Researcher: The target is a post-SET domain-containing protein from Actinomycetota, and the chain shown may be only one domain of it. The binder is a 92-residue minibinder.

Target sequence: MNAELVRIATTEAIFRNVNERIAESAQRFDADEAEFVCECGDRSCTHRLETPLDDYERVRAKPTRFLLAPGHEDGAIEKVVEQRGRFQVVEKFERTVVATVRSLNPRKPKPA

Starting binder sequence: GSSSSSRSEAYLRRLAADIFEYAEELKDPEELEPLLSVLFGLVHGEGVAEVVISLSPEKREVVLRIIDRLIESADPEMARKARRIRRAIERQ

Structure prediction before any mutation:
């Protein structure tokens, strides 16, 4: 197991958990969109991404999809699958990263 | 459409408190660095101590525990930031 890749994926999963709180808070305040955080692997990232809640929920429907600032993707672990100007959606493909973000998914589906 | 209510002082204080509550669930101090980065992005860095001071006493104690963990276990730069916040809180 590559410990560096696990650390990167864990950072991204933590940002994802922050965005879950942001979405909950935006709903509590009856907002249609929120400023989410970039879910990249840089622990010091401070980028904010204005994103409609409907778009955010679509990203969260897949445990391997993440919301990133444009240009923040790491081509060794993920590919860009959508670009929306202010944000992009990536999909993880690296096996260690995929396994890690799936295991840390706050919306864990039941096993089939 | 966009709403200024997602940027209100009440919204930001509640969000910061919720982020710190999540931070208490984390066991590894290195996992706390991204959370501080989020808070610095939310409140312009200098304002983090003011947000912490404005929390209810219960929430503030949670935050102080997290700050103390960062001082002891985070990388040197995050530890310095955590110490600055700690000192600002103590001046109250």
């Amino acid at each position: 197991m590559n410990a560096e890749l696990v650390r990167i994926a864990t950072t991204e999963a933590i940002f994802r958990n922050v965005n879950e709180r942001i979405a909950e808070s935006a709903q509590r305040f009856d907002a249609d969109e929120a400023e989410f955080v970039c879910e990249c692997g840089d622990r010091s990232c401070t980028h904010r991404l204005e994103t409609p809640l409907d778009d955010y929920e679509r990203v969260r429907a897949k445990p391997t999809r993440f919301l990133l600032a444009p240009g923040h993707e790491d081509g060794a672990i993920e590919k860009v699958v959508e670009q929306r100007g202010r944000f992009q959606v990536v999909e993880k493909f690296e096996r260690t990263v995929v396994a890690t973000v799936r295991s840390l998914n706050p919306r864990k589906p039941k096993p089939a | 459409g966009s709403s200024s209510s997602s940027r209100s002082e009440a919204y930001l204080r509640r969000l910061a408190a919720d982020i710190f509550e999540y931070a208490e669930e984390l066991k590894d101090p290195e996992e706390l660095e991204p959370l501080l980065s989020v808070l610095f992005g939310l409140v312009h860095g200098e304002g983090v101590a003011e947000v912490v001071i404005s929390l209810s006493p219960e929430k503030r104690e949670v935050v102080l525990r997290i700050i103390d963990r960062l001082i002891e276990s985070a990388d040197p730069e995050m530890a310095r930031k955590a110490r600055r916040i700690r000192r600002a809180i103590e001046r109250q």

What does the site look like, and how does the starting binder sit on it?

Modeller: The site is mostly helical, running from the target's R7 to F29, with strand and loop residues from A34 to E50 beside it. It mixes greasy side chains (I14, F15, V18, I22, F29, V37) with many arginines (R7, R21, R28, R43, R48). Binder helix 1 lies along the target's N17 to F29, with Y11, L15 and Y22 making contact. Binder helix 2 covers T10 to V18 and the R43 to R48 stretch through E30, E31, E33, P34, L35, S37, V38 and L42. Everything here, structures and outcomes alike, is a model's prediction, and no experiment has tested it.

Researcher: Start with A10F. A10 is on helix 1, only just within reach of the target's F29. Does this substitution strengthen or weaken the complex?

Modeller: Neither, by prediction, so the baseline stays. F10 now rests against F29, but L15 loses its contact with the target's R21. The added aromatic contact may simply be offset by that loss.

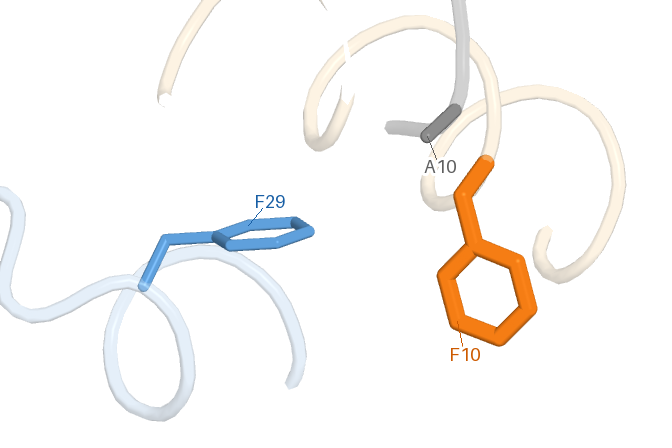
Close-up of A10F, with the old side chain in gray, the new one in orange and the target's F29 in blue. Only one of the repeated predictions is pictured each time, with dashes for its possible hydrogen bonds; the description keeps to bonds found in a majority of the models.

Researcher: Next, E31D/V38S/S54K. On helix 2, E31 touches the target's T10 and I14, and V38 touches F15, V18 and V37. S54, on helix 3, touches nothing steadily. Does this hurt binding?

Modeller: No, the prediction is that it helps, and this variant becomes the baseline. D31 keeps I14, S38 keeps only V18, and K54 stays clear of the target. L42 gains I22 and V37, while Y22 loses its hydrogen bond to N17 and L35 loses I14. The extra greasy contact at L42 may contribute, but the three substitutions can't be separated.

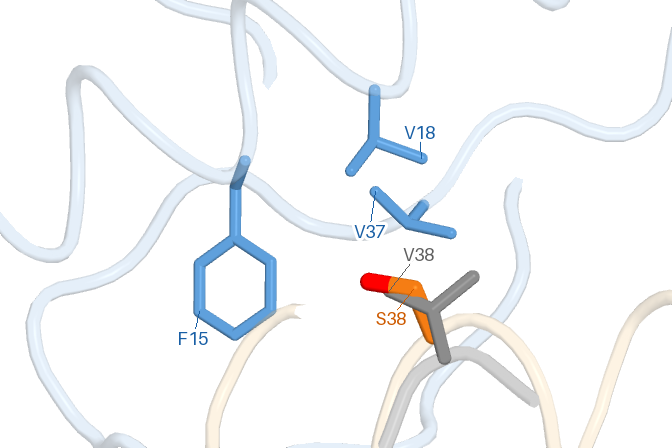
Close-up of V38S, with the target's F15, V18 and V37.

Researcher: Characterise the effect of K81R, on helix 5, where K81 has no steady contact with the target.

Modeller: Neutral: predicted binding is unaltered, and the baseline stays. R81 doesn't reach the target either, and the positive charge is kept, so little change is unsurprising.

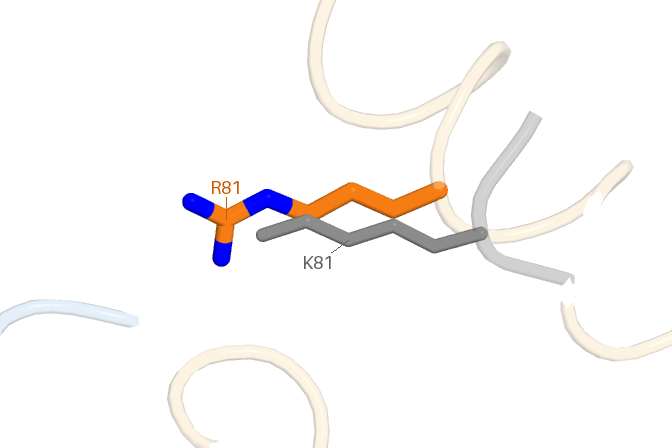
Close-up of K81R, where no target residue is close enough to be drawn.

Researcher: Now Y22A/S38G. Y22 lies against the target's I14, N17 and R21, and S38 against V18. Does the variant retain, exceed or fall short of the baseline's binding?

Modeller: It falls far short in the predictions, and the baseline stays. The model finds no placement it can trust, so there are no new contacts to read. Alanine removes a large aromatic side chain, which is a likely factor, though S38G came with it.

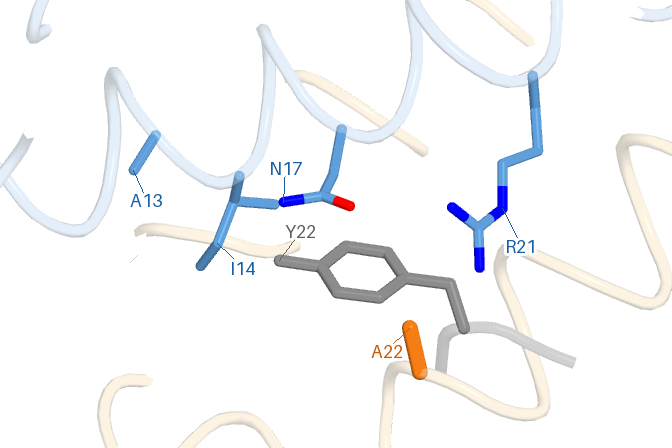
Close-up of Y22A, laid onto the earlier design's pose, with the target's A13, I14, N17 and R21.

Researcher: What is the expected outcome of R7V/D28W/E33Y? The binder's R7 is loosely near the target's E35, D28 has no steady contact, and E33 both touches and forms a salt bridge with R43.

Modeller: Probably much diminished binding, so the baseline stays. Again the binder has no dependable predicted position. Losing the acid that faces R43 may matter, but the variant doesn't isolate it from the other two substitutions.

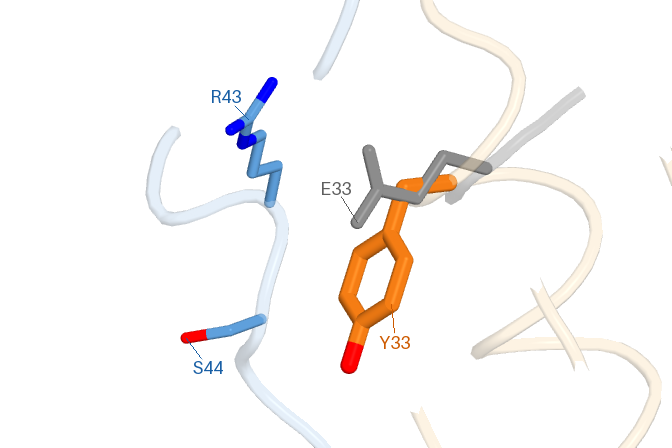
Close-up of E33Y, with the target's R43 and S44.

Researcher: Then P34I/S37R, both on helix 2. P34 touches the target's T11, I14, F15 and R43. S37's side chain hydrogen-bonds to the backbone of R43, and S37 also touches S44. Does this strengthen or weaken the complex?

Modeller: It is predicted to strengthen it, and this variant is the new baseline. I34 holds all four of the proline's contacts, while R37 is only loosely near R43 and S44. E30 gains a salt bridge with the target's R7. Against that, I19 loses V18, Y22 loses R21 and E33 loses its packing on R43. Isoleucine's greasy side chain suits I14 and F15, but its share of the gain is unknown.

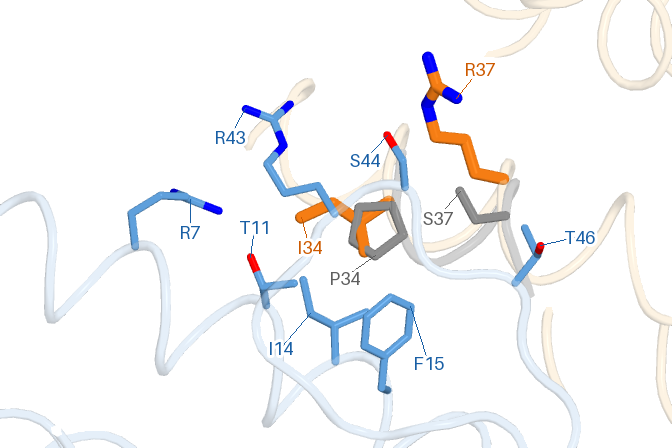
Close-up of P34I/S37R, with the target's R7, T11, I14, F15, R43, S44 and T46.

Researcher: Does Y22V/D28R/E30I hurt binding? Y22 touches the target's I14 and N17, D28 is loosely near the target's R7, and E30 pairs with that R7 and touches R43.

Modeller: Yes, severely, by prediction; the baseline stays. No reliable pose emerges. The variant removes an aromatic ring and two acids near target arginines, any of which could contribute.

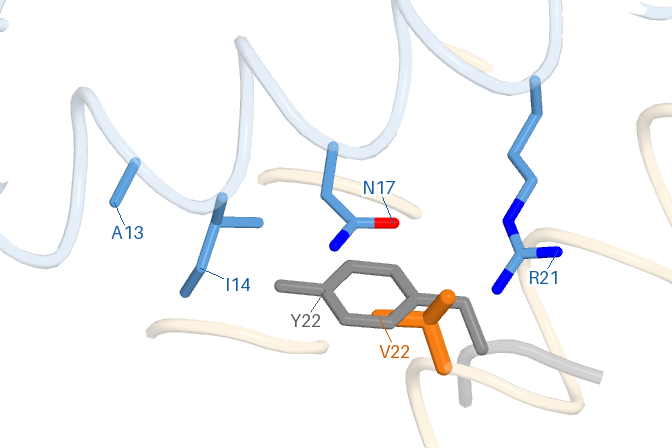
Close-up of Y22V, laid onto the earlier design's pose, with the target's A13, I14, N17 and R21.

Researcher: Characterise D18W. D18, on helix 1, touches the target's R21 and forms a salt bridge with R28.

Modeller: Unfavourable: predicted binding suffers, and the baseline stays. W18 touches more residues, namely R21, E24, S25 and R28, but R14 loses its packing on R28. The likely cost is the lost charge pairing, which broader contact doesn't repay.

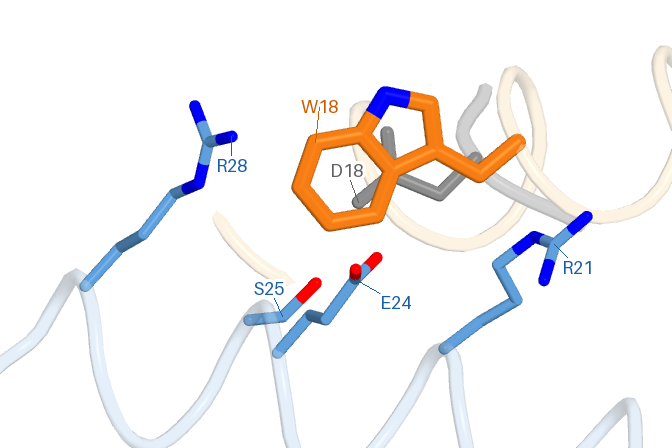
Close-up of D18W, with the target's R21, E24, S25 and R28.

Researcher: And L42W? L42 sits at the end of helix 2 against the target's I22, V37 and R48. Does it retain, exceed or fall short of the baseline?

Modeller: It falls short in the predictions, so the baseline stays. W42 keeps I22 and R48 but loses V37, and D18 loses its packing on R21. Tryptophan is probably too bulky for the space leucine fills.

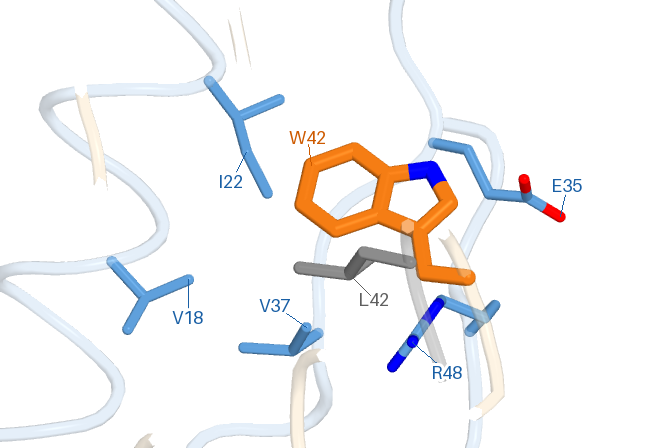
Close-up of L42W, with the target's V18, I22, E35, V37 and R48.

Researcher: What is the expected outcome of E30K? E30 forms a salt bridge with the target's R7 and touches R43.

Modeller: Probably unchanged binding, and the baseline stays. K30 is only loosely near R43, and the pairing with R7 is gone. Reversing the charge beside arginines might be expected to cost something, so this ion pair seems to add little.

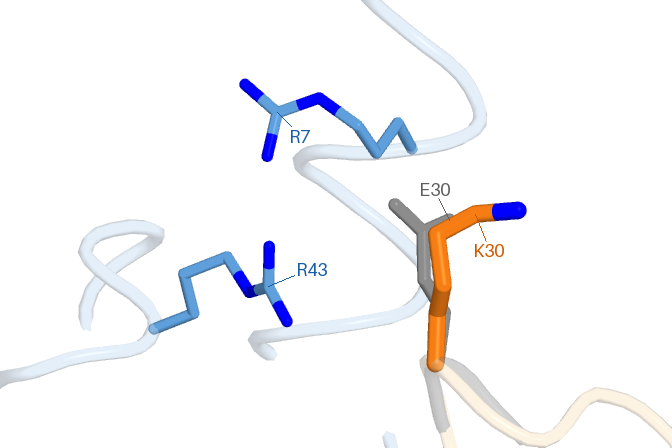
Close-up of E30K, with the target's R7 and R43.

Researcher: Does I53V, on helix 3, strengthen or weaken the complex? I53 has no steady target contact.

Modeller: It does neither, by prediction, and the baseline stays. V53 has no steady contact either, and the two side chains are similarly greasy.

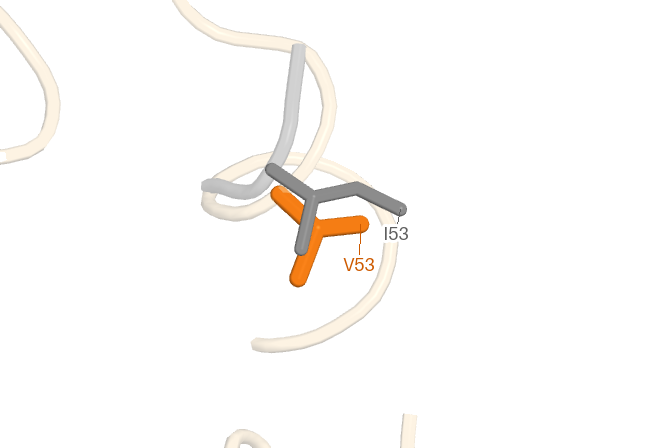
Close-up of I53V, where no target residue is close enough to be drawn.

Researcher: Does Y11I/I34S hurt binding? Y11 touches the target's S25, A26 and F29, and I34 touches T11, I14, F15 and R43.

Modeller: Yes, badly, by prediction; the baseline stays. I11 keeps only F29 and S34 keeps only R43, while E30 loses its salt bridge with the target's R7. Both substitutions shrink the contact surface, the likely reason, but their shares can't be told apart.

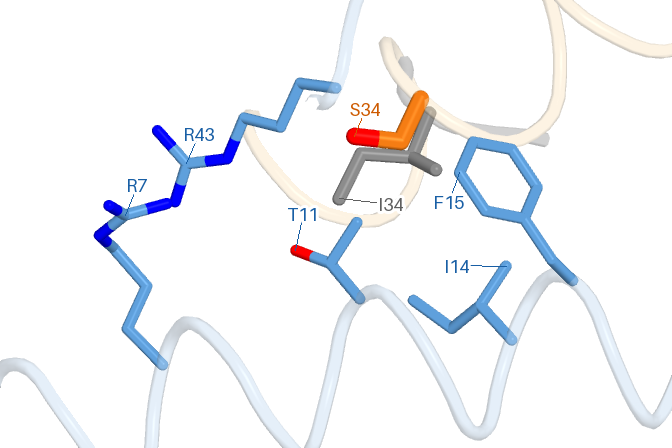
Close-up of I34S, with the target's R7, T11, I14, F15 and R43.

Researcher: Back to position 18, with D18N. D18 still touches the target's R21 and pairs with R28.

Modeller: Favourable: predicted binding improves, and this variant becomes the baseline. N18 gives up the R28 salt bridge, but its side chain hydrogen-bonds to R21, including the backbone there, and to E24 and S25. The binder's R7 now pairs with E35 and E21 with R21, while L15 loses R21. An uncharged polar side chain plausibly suits this mixed patch better than an acid.

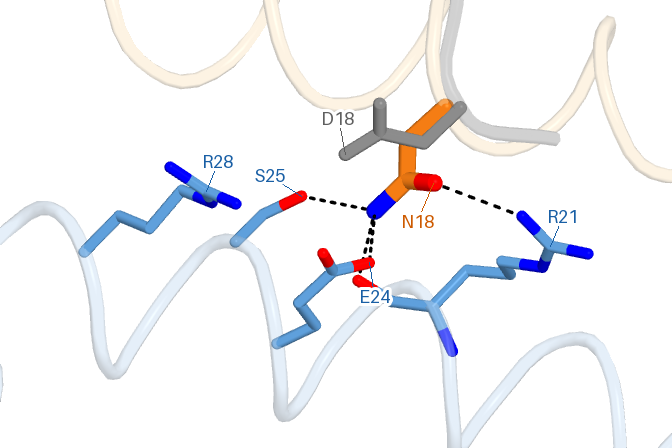
Close-up of D18N, with the target's R21, E24, S25 and R28.

Researcher: Next is E9R/R14Q/G41V. E9 has no steady contact. R14 touches the target's R28 and F29, with like charges close at R28. G41 hydrogen-bonds to R48 through its own backbone. Does the variant retain, exceed or fall short of the baseline?

Modeller: It exceeds it in the predictions, and is the new baseline. Q14 keeps R28 and F29 and adds S25, with a hydrogen bond. V41 keeps the backbone hydrogen bond and packs against T46 and R48. R9 stays clear. Y22 gains V18 and R21, R37 gains S44, and E30 loses the target's R7. Relieving the clash of charges at R28 probably helps, though the gain belongs to the set.

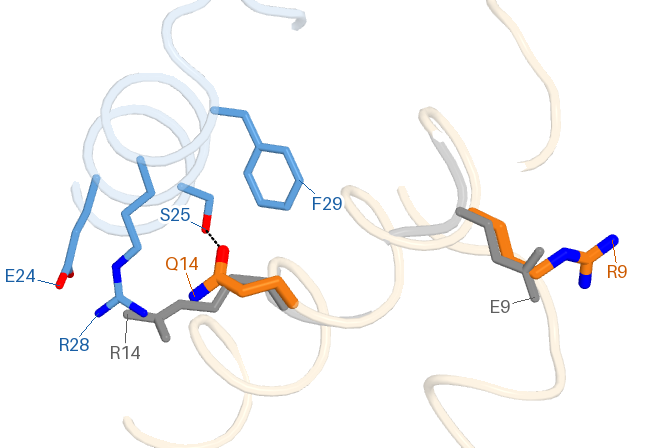
Close-up of R14Q/E9R, with the target's E24, S25, R28 and F29.

Researcher: What is expected of Y11L/Y22W? Y11 touches the target's S25, A26 and F29; Y22 touches I14, N17, V18 and R21.

Modeller: Probably far weaker binding, so the baseline stays. L11 loses A26, while W22 keeps all four of tyrosine's contacts. L15 swaps S25 for R21, and N18 loses its hydrogen bonds to S25 and to the backbone of R21. Those losses may contribute, but the contacts don't fully explain so large a drop.

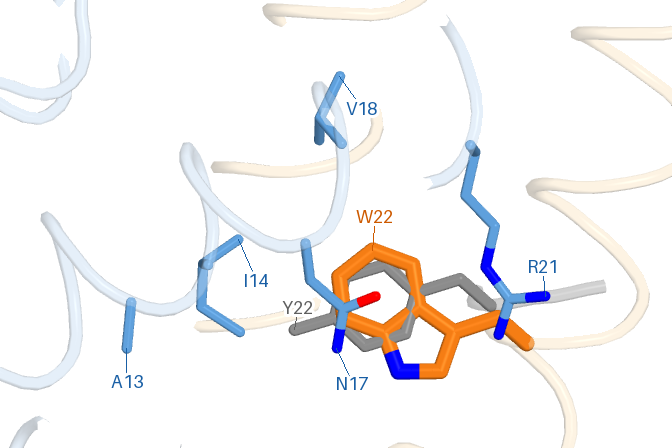
Close-up of Y22W, with the target's A13, I14, N17, V18 and R21.

Researcher: Does F20M strengthen or weaken the complex? F20 is on helix 1 but has no steady target contact.

Modeller: It is predicted to strengthen it, and this variant is the new baseline. M20 doesn't touch the target either, and Y22 even loses V18 and R21. The contacts don't explain the gain.

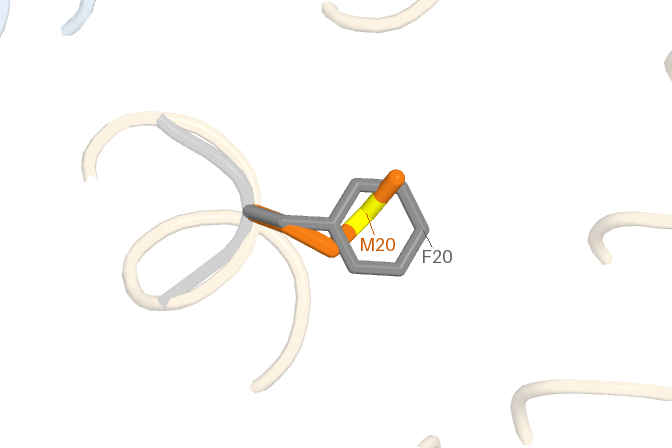
Close-up of F20M, where no target residue is close enough to be drawn.

Researcher: Does E25D/S38T/L42F hurt binding? E25 forms a salt bridge with the target's R21, S38 is loosely near F15, V18 and V37, and L42 touches I22, V37 and R48.

Modeller: Yes, the prediction is weaker binding, and the baseline stays. D25 is only loosely near R21, T38 touches V37, and F42 adds E35 to leucine's contacts. Q14 gains packing on S25, R37 loses S44, and V41 loses its backbone hydrogen bond to R48. Aspartate's shorter side chain may explain the lost salt bridge, but no single substitution can be blamed.

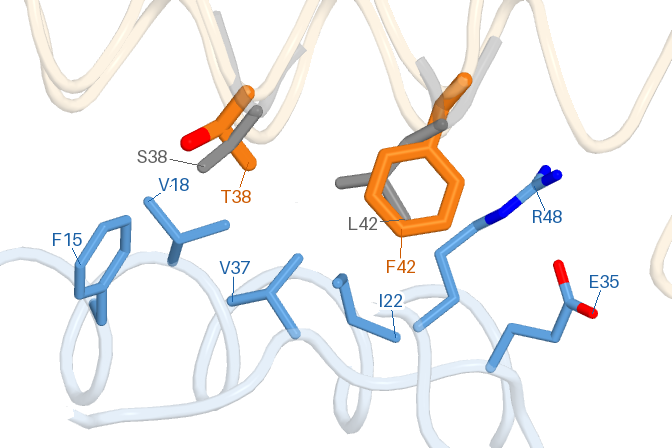
Close-up of L42F/S38T, with the target's F15, V18, I22, E35, V37 and R48.

Researcher: Characterise S2A/Q14N/I34V. S2 has no steady contact. Q14 hydrogen-bonds to the target's S25 and touches R28 and F29, and I34 touches T11, I14, F15 and R43.

Modeller: Neutral: predicted binding is unaltered, and the baseline stays. A2 remains clear, N14 keeps the hydrogen bond and F29 but not R28, and V34 loses only T11. N18 loses hydrogen bonds to R21 and E24. The replacements are close in character to the originals, which may be why the set is tolerated.

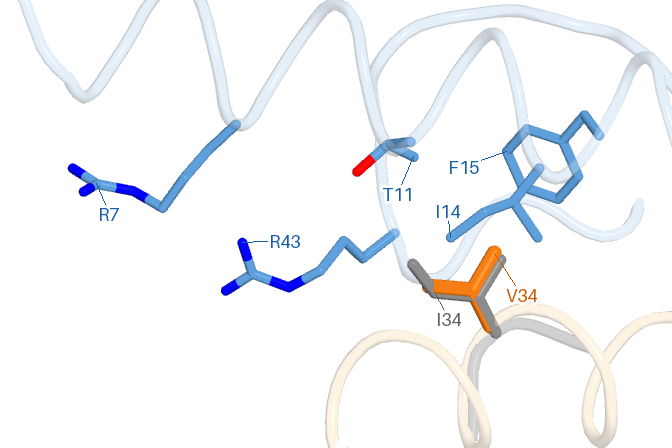
Close-up of I34V, with the target's R7, T11, I14, F15 and R43.

Researcher: And Y22N/I34T? Y22 touches the target's I14 and N17; I34 has the same four contacts as before. Does it retain, exceed or fall short of the baseline?

Modeller: It falls short in the predictions, so the baseline stays. N22 is only loosely near R21, and T34 keeps just I14 and F15. I19 gains R21, but N18 loses hydrogen bonds to R21 and E21 loses its salt bridge there. Swapping two largely greasy contacts for smaller, more polar ones is the likely cost, with the shares unresolved.

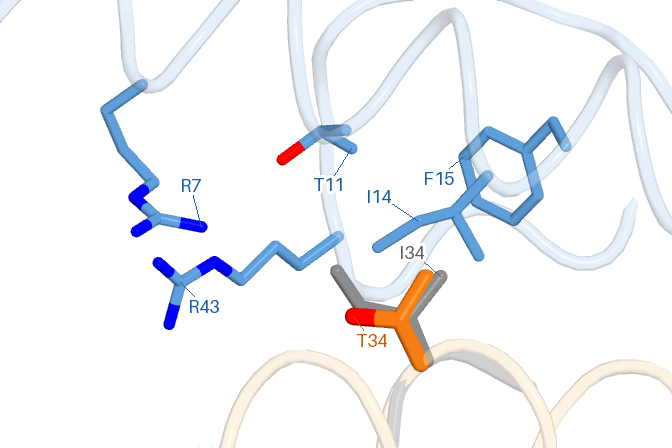
Close-up of I34T, with the target's R7, T11, I14, F15 and R43.

Researcher: Which design ends up as the overall best?

Modeller: The F20M variant, which carries every substitution adopted before it. It is predicted to bind far better than the starting design.

Final binder sequence: GSSSSSRSRAYLRQLAANIMEYAEELKDPEDLEILLRSLFVLVHGEGVAEVVIKLSPEKREVVLRIIDRLIESADPEMARKARRIRRAIERQ

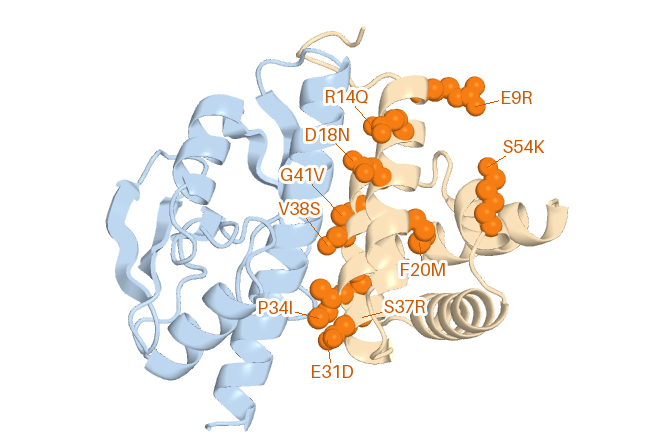
The whole final complex, with the target in pale blue, the binder in pale orange and the side chains that differ from the start as orange spheres.

Researcher: So what does this target want from a binder?

Modeller: The predictions favor a greasy, well-fitted core with polar partners around it. At position 34, facing the target's T11, I14, F15 and R43, they favor a branched greasy residue: isoleucine arrived in a gain and valine was tolerated, while serine and threonine appeared in losing variants. Position 42, against I22, V37 and R48, favors leucine. Tryptophan alone weakened it, and phenylalanine was part of a weaker set.

Tyrosine looks best kept at 22, beside I14 and N17, and at 11, beside S25, A26 and F29. Every replacement tried at either position came in a losing variant, but always with other changes, so this is suggestive rather than proven.

Position 18 gives the clearest lesson: asparagine beats aspartate, and tryptophan is worse than aspartate, each tested alone. Near R28, position 14 seems to favor an uncharged polar side chain such as glutamine, with asparagine tolerated, over another arginine.

Acids can pair with the target's arginines, as E21 and E25 do with R21, but not every pair matters equally: E30K changed little. What to avoid is oversized aromatics at 18 and 42, and small polar replacements for the greasy contacts at 34. Positions away from the interface are often neutral, as K81R and I53V show, yet F20M is a reminder that they can matter for reasons the contacts don't reveal.